An antibody Fv against a Peptoniphilus FeS cluster biogenesis protein

The binder covers a surface made of a short helix, the acidic loop that follows it, a neighbouring strand and a few nearby loop residues. This surface belongs to an FeS cluster biogenesis domain-containing protein from Peptoniphilus, and the sequence used may be just one of its domains.

Target: MRIDSLALKYLHENSIDYIVIKSTMDIQFLGCACGGGTEAKIVPVVEEGRGEFKDSSKFILEVIDNINVYIGKSILNNLDDNSEVSVESKFFKKKLVVKNFKSEVLNKI

Starting Fv: VH: EVQLVESGAEVVKPGASVKMSCKASGYTSTNPPIHWIKQTPGQGLEWIGAINLGSGEASYTQKFKVKATLTSDKSSSTAYMQLSSLTSEDSAVYFCARPRLRGVLPFDYWGQGTSVTVSS VL: DIVMTQSPASLTVSLGQRATISCRASKSLLDGYYNQLHWYQQRPGQPPKLLIYLVDILKSGVPARFNGSGSGTDFTLNIHPVEEEDAATYYCQHMNGSSSTFGSGTKLEIK

Folding the sequences together gives this model.
């Protein structure tokens, strides 16, 4: 896993001490009211923090380019060497994202 | 997608040296080290050491500190292990392996093994 | 300097039953935040294959009939129900940033 140069610059400029990578559920409606159903999939969420991260047995720590990266154990199977922390800009707001995350579709809730 | 390909089987005489290779392909990473593991019949798996392909830094277990020398060529993504002063106790299968992510994660990728036979 | 002791050295289990494999460490494997204990399967003529890492996390593609548990010095691999393809040797492993130690192995046979 890597941090791209723009994300690293963003983290430095905003004095971010650590990031947290965990999952959330993204629910998609597959059709109209005619019964397309729903799909849920695991997608990554990146959170930023300052100071010390309060430990949890649910995370591992990876130090990447002198940045503390706390990775949720539940998503370790969704990450590999190609996975990358990037920054996206929409309008005037920047957001950290994970590229090349191996999303897993959860069948029907 | 990631593959570790090891060099072919070796038959060597006592007192000789052997050098084997482990080439990473399919995906290149600068972070996870290449580890080496010895397997003998009945003794199972023994960790020899590890080498960082980027920095060339190597670490060894005490048992193999003199026996094994780890080197690398980062331009070819290849790790090497040389075994010296071979005896019949060095006859084994030697695996290279690496984790998927750096840090505390174990070995997701394994080479096919290099068989070394020390024979007089 | 950590010694990993597996038991039993071998076991024979009937198809569909439960296999239980134990791994004991000479020192606690808890390293701040997590226990660094992993399980591998090795079939004859093949390299080891990672099954379970960090005690209880199944690697992608590993069937749910494999289950890891334990903490500190005592860890367990359970296989239930046992299938014919599970005939293999199983190794526990402790790994930290600079070294690794494997257990002595447990051979599982299916009758």
């Amino acid at each position: 896993m890597r941090i791209d140069s723009l994300a690293l610059k963003y983290l430095h400029e905003n004095s971010i001490d650590y990031i947290v990578i965990k999952s959330t559920m993204d629910i998609q409606f597959l059709g109209c009211a005619c019964g397309g159903g729903t799909e849920a999939k695991i997608v990554p969420v990146v959170e930023e923090g300052r100071g010390e991260f309060k430990d949890s047995s649910k995370f591992i720590l990876e130090v990447i380019d002198n940045i503390n990266v706390y990775i949720g154990k539940s998503i370790l199977n969704n990450l590999d060497d190609n996975s990358e922390v990037s920054v996206e800009s929409k309008f005037f707001k920047k957001k950290l994202v994970v590229k090349n995350f191996k999303s897993e579709v959860l069948n029907k809730i | 997608e990631v593959q570790l390909v090891e060099s072919g089987a070796e038959v060597v005489k006592p007192g000789a040296s052997v050098k084997m290779s482990c080439k990473a392909s399919g995906y290149t990473s600068t972070n996870p080290p290449i580890h080496w593991i010895k397997q003998t019949p009945g003794q199972g798996l023994e960790w020899i050491g590890a080498i960082n392909l980027g920095s060339g830094e190597a670490s060894y277990t005490q048992k193999f500190k003199v026996k094994a020398t780890l080197t690398s060529d980062k331009s070819s993504s290849t790790a090497y292990m040389q075994l010296s002063s071979l005896t019949s106790e060095d006859s084994a299968v030697y695996f290279c392996a690496r984790p998927r992510l750096r840090g505390v994660l174990p070995f997701d990728y394994w080479g096919q093994g290099t068989s070394v036979t020390v024979s007089s | 300097d950590i010694v990993m002791t597996q038991s039993p050295a071998s076991l024979t289990v009937s198809l569909g039953q439960r296999a239980t494999i134990s791994c004991r460490a000479s020192k606690s494997l808890l390293d701040g935040y997590y226990n660094q204990l992993h399980w591998y399967q090795q079939r004859p003529g093949q390299p080891p294959k990672l099954l379970i890492y960090l005690v209880d996390i199944l690697k992608s593609g590993v069937p749910a009939r494999f289950n890891g548990s334990g903490s500190g010095t005592d860890f367990t691999l359970n296989i239930h129900p046992v299938e014919e393809e599970d005939a293999a040797t199983y190794y526990c492993q402790h790994m930290n940033g600079s070294s690794s130690t494997f257990g002595s192995g447990t051979k599982l046979e299916i009758k």

All structures and binding effects described here are inferred by computation, and none is measured. Numbering is sequential along each chain and follows no antibody scheme. Binder residues are marked heavy-chain or light-chain; all others belong to the target.

At the start, heavy-chain Arg98 forms a salt bridge with Asp81, heavy-chain Arg100 hydrogen-bonds to the backbone of Leu76 and Leu79, and heavy-chain Leu101 rests against Met1 and Asp80. Light-chain Tyr53 and Leu58 hydrogen-bond to Asn77 in the helix. The starting design is the first running best.

Trial 1. With glycine in place of heavy-chain Tyr27, in CDR-H1, the modelled complex seems about as tightly bound. The tyrosine lies against Asp81, whereas glycine only grazes Asp81 and Asn82. Removing the whole ring costs so little that its contact is probably peripheral. The running best stands.

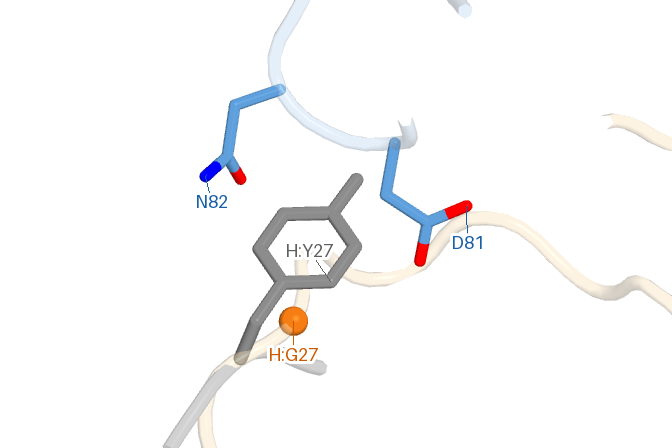
Glycine in place of heavy-chain Tyr27 near target Asp81 and Asn82, with the old side chain gray, the new residue orange and the target blue. Dashes in these pictures mark polar contacts in a single prediction; a bond that most other predictions lack is treated as absent in the text.

Trial 2. With histidine in place of light-chain Tyr34, in CDR-L1, predicted binding gets better. Tyrosine packs against Ile60; histidine keeps that contact, reaches Ser57 and Lys73, and hydrogen-bonds to the backbone of Phe59. A smaller ring with polar nitrogens may be better placed to meet this strand. Elsewhere, heavy-chain Leu101 gains contact with Leu79, and heavy-chain Tyr27 eases away from Asp81. This variant becomes the running best.

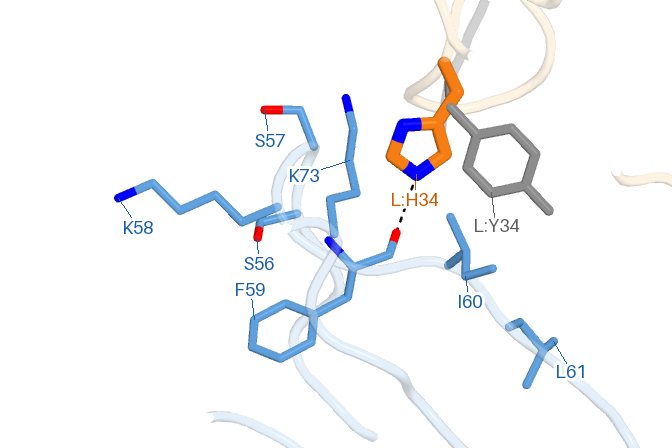
Histidine in place of light-chain Tyr34, with target Ser57, Phe59, Ile60 and Lys73.

Trial 3. Alanine in place of heavy-chain Thr30, in CDR-H1, brings no real change in computed affinity. Threonine merely brushes Asp81, and alanine has no lasting contact, so the hydroxyl apparently contributes little. Threonine stays.

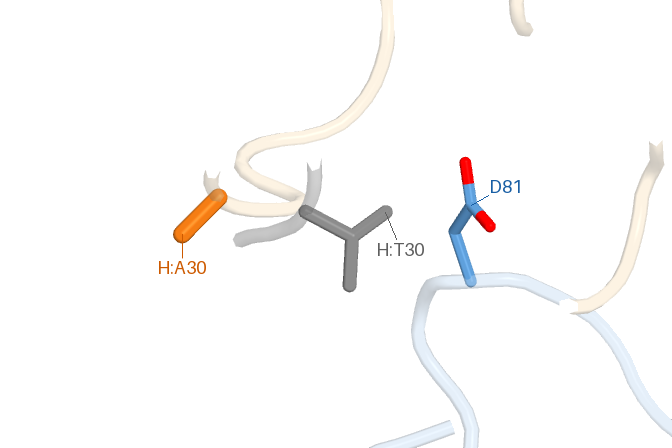
Alanine in place of heavy-chain Thr30, near target Asp81.

Trial 4. For tryptophan in place of heavy-chain Tyr27, predicted affinity stays level with the running best. The larger ring restores packing on Asp81, and light-chain Tyr33 gains a hydrogen bond to the backbone of Asp55. These additions bring no evident benefit, and the substitution is dropped.

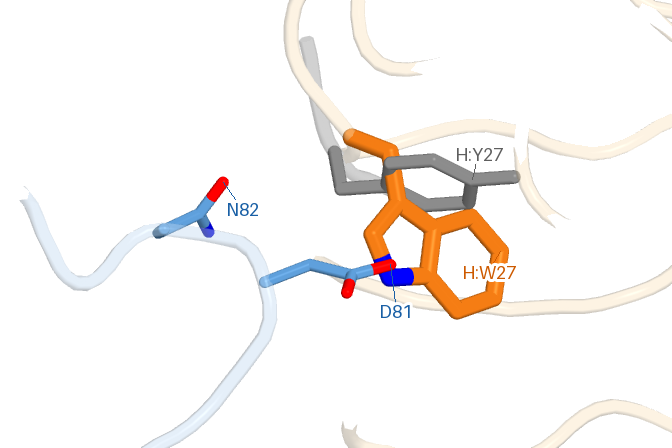
Tryptophan in place of heavy-chain Tyr27, with target Asp81 and Asn82.

Trial 5. Given arginine in place of light-chain Ser60, in CDR-L2, the binder is expected to bind about as well as before. Serine scarcely meets Asn77. Arginine packs against Asn77 and Glu104, hydrogen-bonds to the former through its backbone and forms a salt bridge with the latter. The cost of desolvating the charges and ordering a long side chain may cancel the gain. Serine is retained.

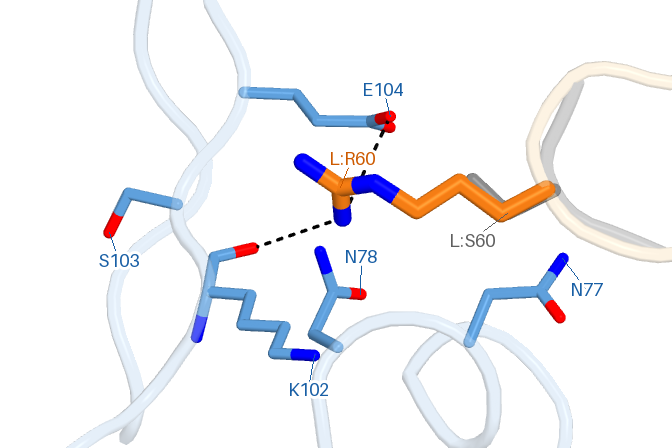
Arginine in place of light-chain Ser60, with target Asn77 and Glu104.

Trial 6. Leucine in place of heavy-chain Tyr27 has essentially no predicted effect on binding. Tyrosine skims Asp81 and Asn82, and leucine skims only Asp81. An aliphatic side chain seems to serve as well as a ring here, and the running best is unchanged.

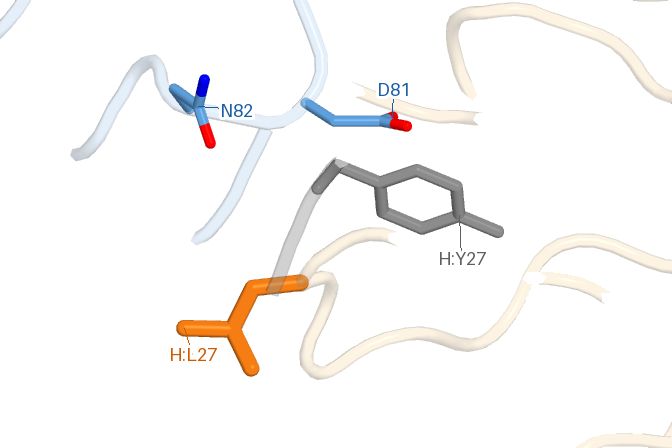
Leucine in place of heavy-chain Tyr27, near target Asp81 and Asn82.

Trial 7. With asparagine in place of light-chain Tyr33, in CDR-L1, the complex seems just as tightly bound in the model. Tyrosine lies along the loop of Asp55, Ser56 and Ser57, while the shorter amide reaches only the serines. The contact with Asp55 thus appears dispensable. Tyrosine remains.

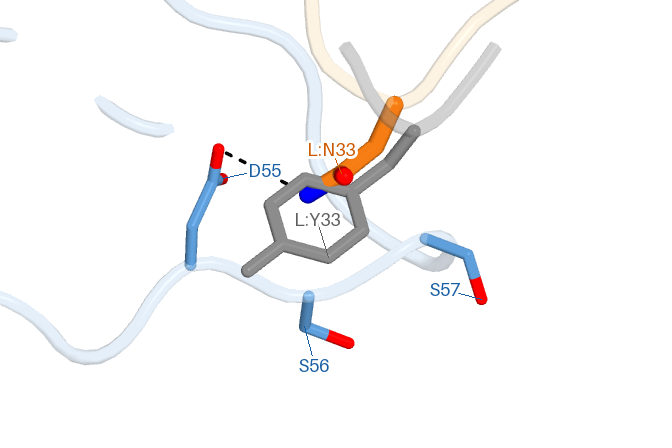
Asparagine in place of light-chain Tyr33, with target Asp55, Ser56 and Ser57.

Trial 8. When histidine stands in place of light-chain Tyr33, predicted binding stays where it was. Histidine covers the same loop residues as tyrosine, suggesting that this polar patch has little preference between the rings. The substitution is not carried forward.

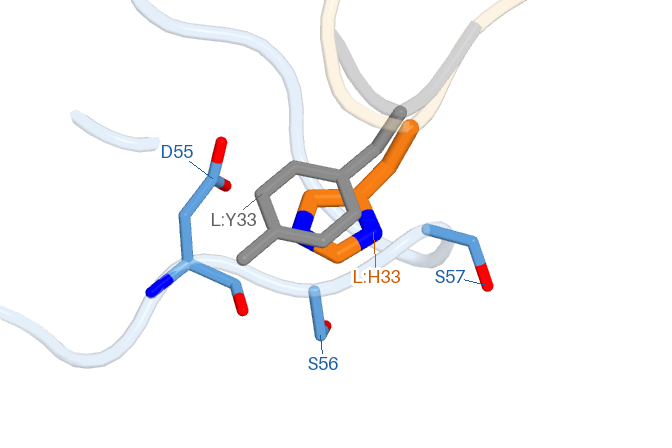
Histidine in place of light-chain Tyr33, with target Asp55, Ser56 and Ser57.

Trial 9. Arginine in place of heavy-chain Leu101, together with histidine in place of heavy-chain Leu105, both in CDR-H3, gives a large loss in computed affinity. Heavy-chain Leu101 packs against Leu79 and Asp80, but arginine makes only glancing contact with Glu62, Leu76 and Asp81. Heavy-chain position 105 hardly reaches Glu62 with either residue. The lost packing is the likelier cause, although the pairing prevents a firm assignment. Both leucines stay.

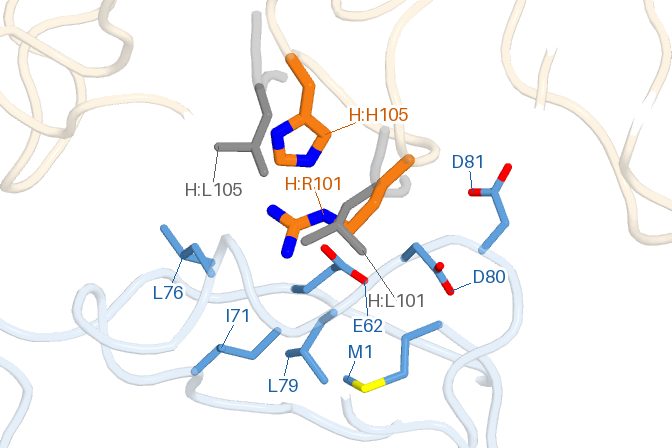
Arginine and histidine in place of heavy-chain Leu101 and Leu105, with target Glu62, Leu76, Leu79, Asp80 and Asp81.

Trial 10. For leucine in place of heavy-chain Tyr27 and phenylalanine in place of heavy-chain Ser29, both in CDR-H1, modelled affinity holds level. Leucine, like tyrosine, is only marginally in contact, here with Asn82. Serine has no steady partner, whereas phenylalanine settles against Arg2 and Asn82. Covering these polar residues with a nonpolar ring seems to earn little, and neither substitution is kept.

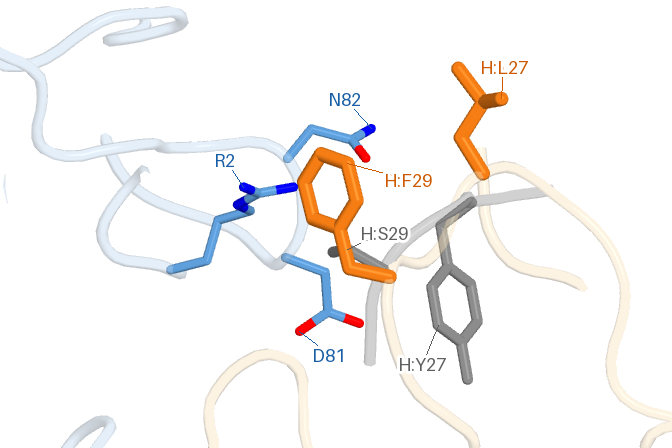
Leucine and phenylalanine in place of heavy-chain Tyr27 and Ser29, with target Arg2, Asp81 and Asn82.

Trial 11. With threonine in place of heavy-chain Arg100 and tyrosine in place of heavy-chain Leu101, the binder is predicted to bind far worse. The original pair hydrogen-bonds to the backbone of Leu76 and Leu79 and packs against Leu79 and Asp80. The variant cannot be placed reliably on the target, so its contacts are unknown. Threonine is probably too short to replace arginine's bonds, and tyrosine may not fit leucine's site, but their effects cannot be separated. The running best stands.

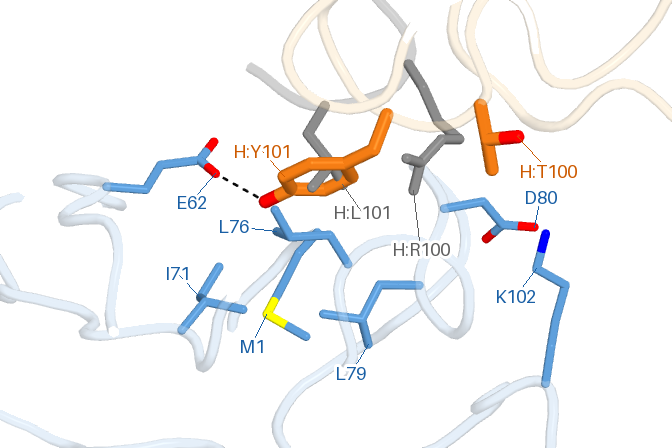
Threonine and tyrosine in place of heavy-chain Arg100 and Leu101, with target Leu76, Leu79 and Asp80.

Trial 12. The computed effect of glycine in place of heavy-chain Leu101 is strongly unfavorable. Packing against Leu79 and Asp80 gives way to a faint touch on Glu62. Heavy-chain Arg100 also loses contact with Asp80, and light-chain Tyr53 loses its hydrogen bond to the backbone of Asn77, though light-chain Ser60 gains a bond to that residue. This single substitution isolates the leucine, which probably both supplies hydrophobic contact and steadies CDR-H3. Leucine is retained.

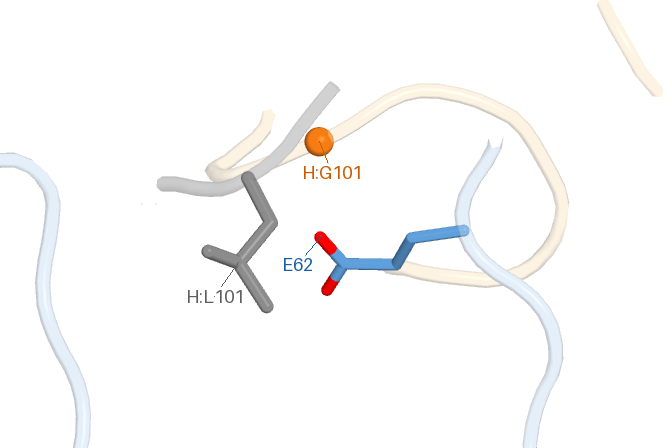
Glycine in place of heavy-chain Leu101 near target Glu62, with the old binder laid onto the new pose.

Trial 13. With lysine in place of heavy-chain Tyr27 and methionine in place of light-chain Leu58, in CDR-L2, the modelled complex seems no tighter or looser. Lysine just brushes Asn82 and forms no salt bridge with Asp81, which tyrosine skims. Methionine keeps leucine's hydrogen bond to Asn77, understandably, since the binder's backbone makes it. Neither substitution is adopted.

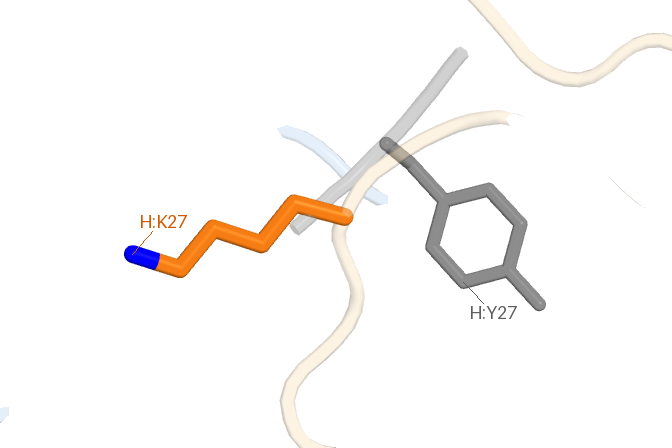
Lysine in place of heavy-chain Tyr27, with the old binder laid onto the new pose and no target residue near enough to draw.

Trial 14. With histidine in place of heavy-chain Arg102, in CDR-H3, predicted binding improves. Arginine only grazes Glu62, whereas histidine hydrogen-bonds through its backbone to Asp81. Heavy-chain Val104 now packs against Glu62 and heavy-chain Arg100 against Asn77, although the latter arginine also nears the like charge of target Lys102. Since the new bond comes from the backbone, the gain may reflect a better-seated loop more than histidine's own chemistry. This variant becomes the running best.

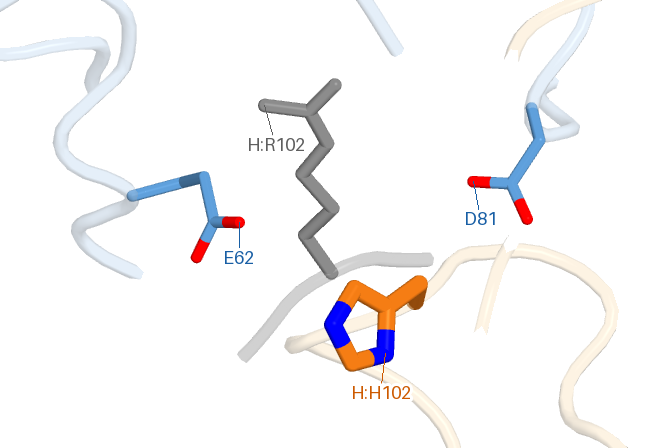
Histidine in place of heavy-chain Arg102, with target Glu62 and Asp81.

Trial 15. Tyrosine in place of heavy-chain Ser29, together with asparagine in place of light-chain His34, yields a gain in predicted affinity. In the running best, the serine now hydrogen-bonds to Asn82 through both side chain and backbone. Tyrosine keeps the backbone bond, packs against Arg2, Asn82 and Glu84, and hydrogen-bonds to Asn100 with a hydroxyl that phenylalanine lacks. Asparagine gives up histidine's packing on Ser57, Phe59, Ile60 and Lys73, but keeps the bond to the Phe59 backbone and adds one to Lys73. Either substitution could account for the gain, and both are carried forward.

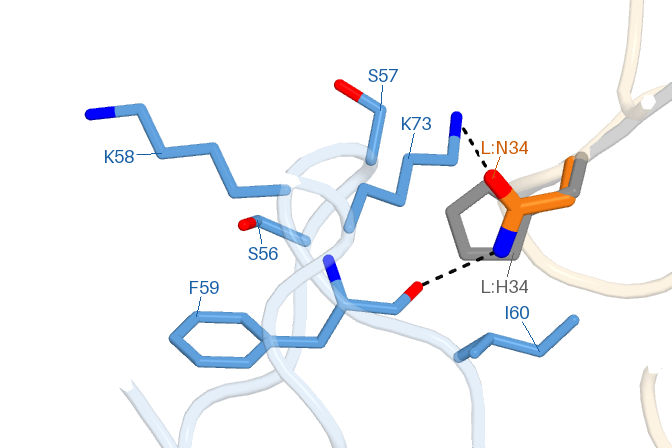
Asparagine in place of light-chain His34, with target Ser57, Phe59, Ile60 and Lys73.

This last variant is the best overall, with a confidently modelled interface and far better predicted binding than the start. It carries heavy-chain Tyr29 and His102 and light-chain Asn34.

Final Fv: VH: EVQLVESGAEVVKPGASVKMSCKASGYTYTNPPIHWIKQTPGQGLEWIGAINLGSGEASYTQKFKVKATLTSDKSSSTAYMQLSSLTSEDSAVYFCARPRLHGVLPFDYWGQGTSVTVSS VL: DIVMTQSPASLTVSLGQRATISCRASKSLLDGYNNQLHWYQQRPGQPPKLLIYLVDILKSGVPARFNGSGSGTDFTLNIHPVEEEDAATYYCQHMNGSSSTFGSGTKLEIK

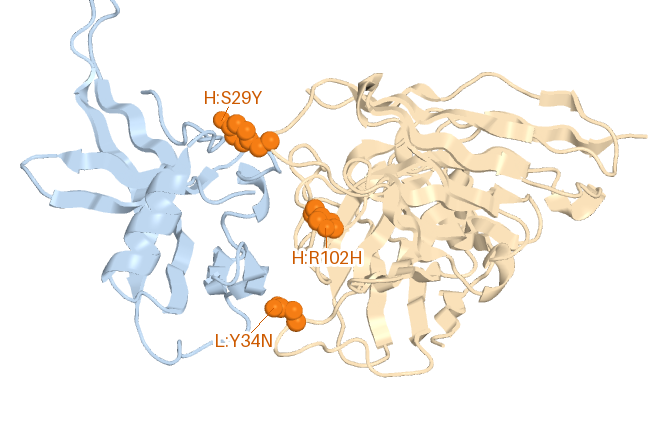
The whole final complex, with the target pale blue, the binder pale orange and the side chains that differ from the start as orange spheres.

The predictions favor a binder anchored on the helix and loop from Leu76 to Asn82. Heavy-chain Leu101, against Met1, Leu79 and Asp80, is the clearest requirement. Beside it, heavy-chain Arg100 bonds to the target's backbone and heavy-chain Arg98 pairs with Asp81, while light-chain Tyr53 and the backbone of light-chain Leu58 hold Asn77. These look worth preserving, though none is tested alone.

Around this core, the predictions favor histidine over arginine at heavy-chain position 102, and a compact hydrogen-bonding side chain at light-chain position 34, facing the Phe59 backbone. Tyrosine at heavy-chain position 29 is favored with the caveat that it is only tested alongside light-chain Asn34. Heavy-chain positions 27 and 30 and light-chain positions 33, 58 and 60 tolerate the substitutions tried without benefiting from them, even when contacts are added. The change to avoid is replacing heavy-chain Leu101, since every variant lacking it is predicted to bind far worse.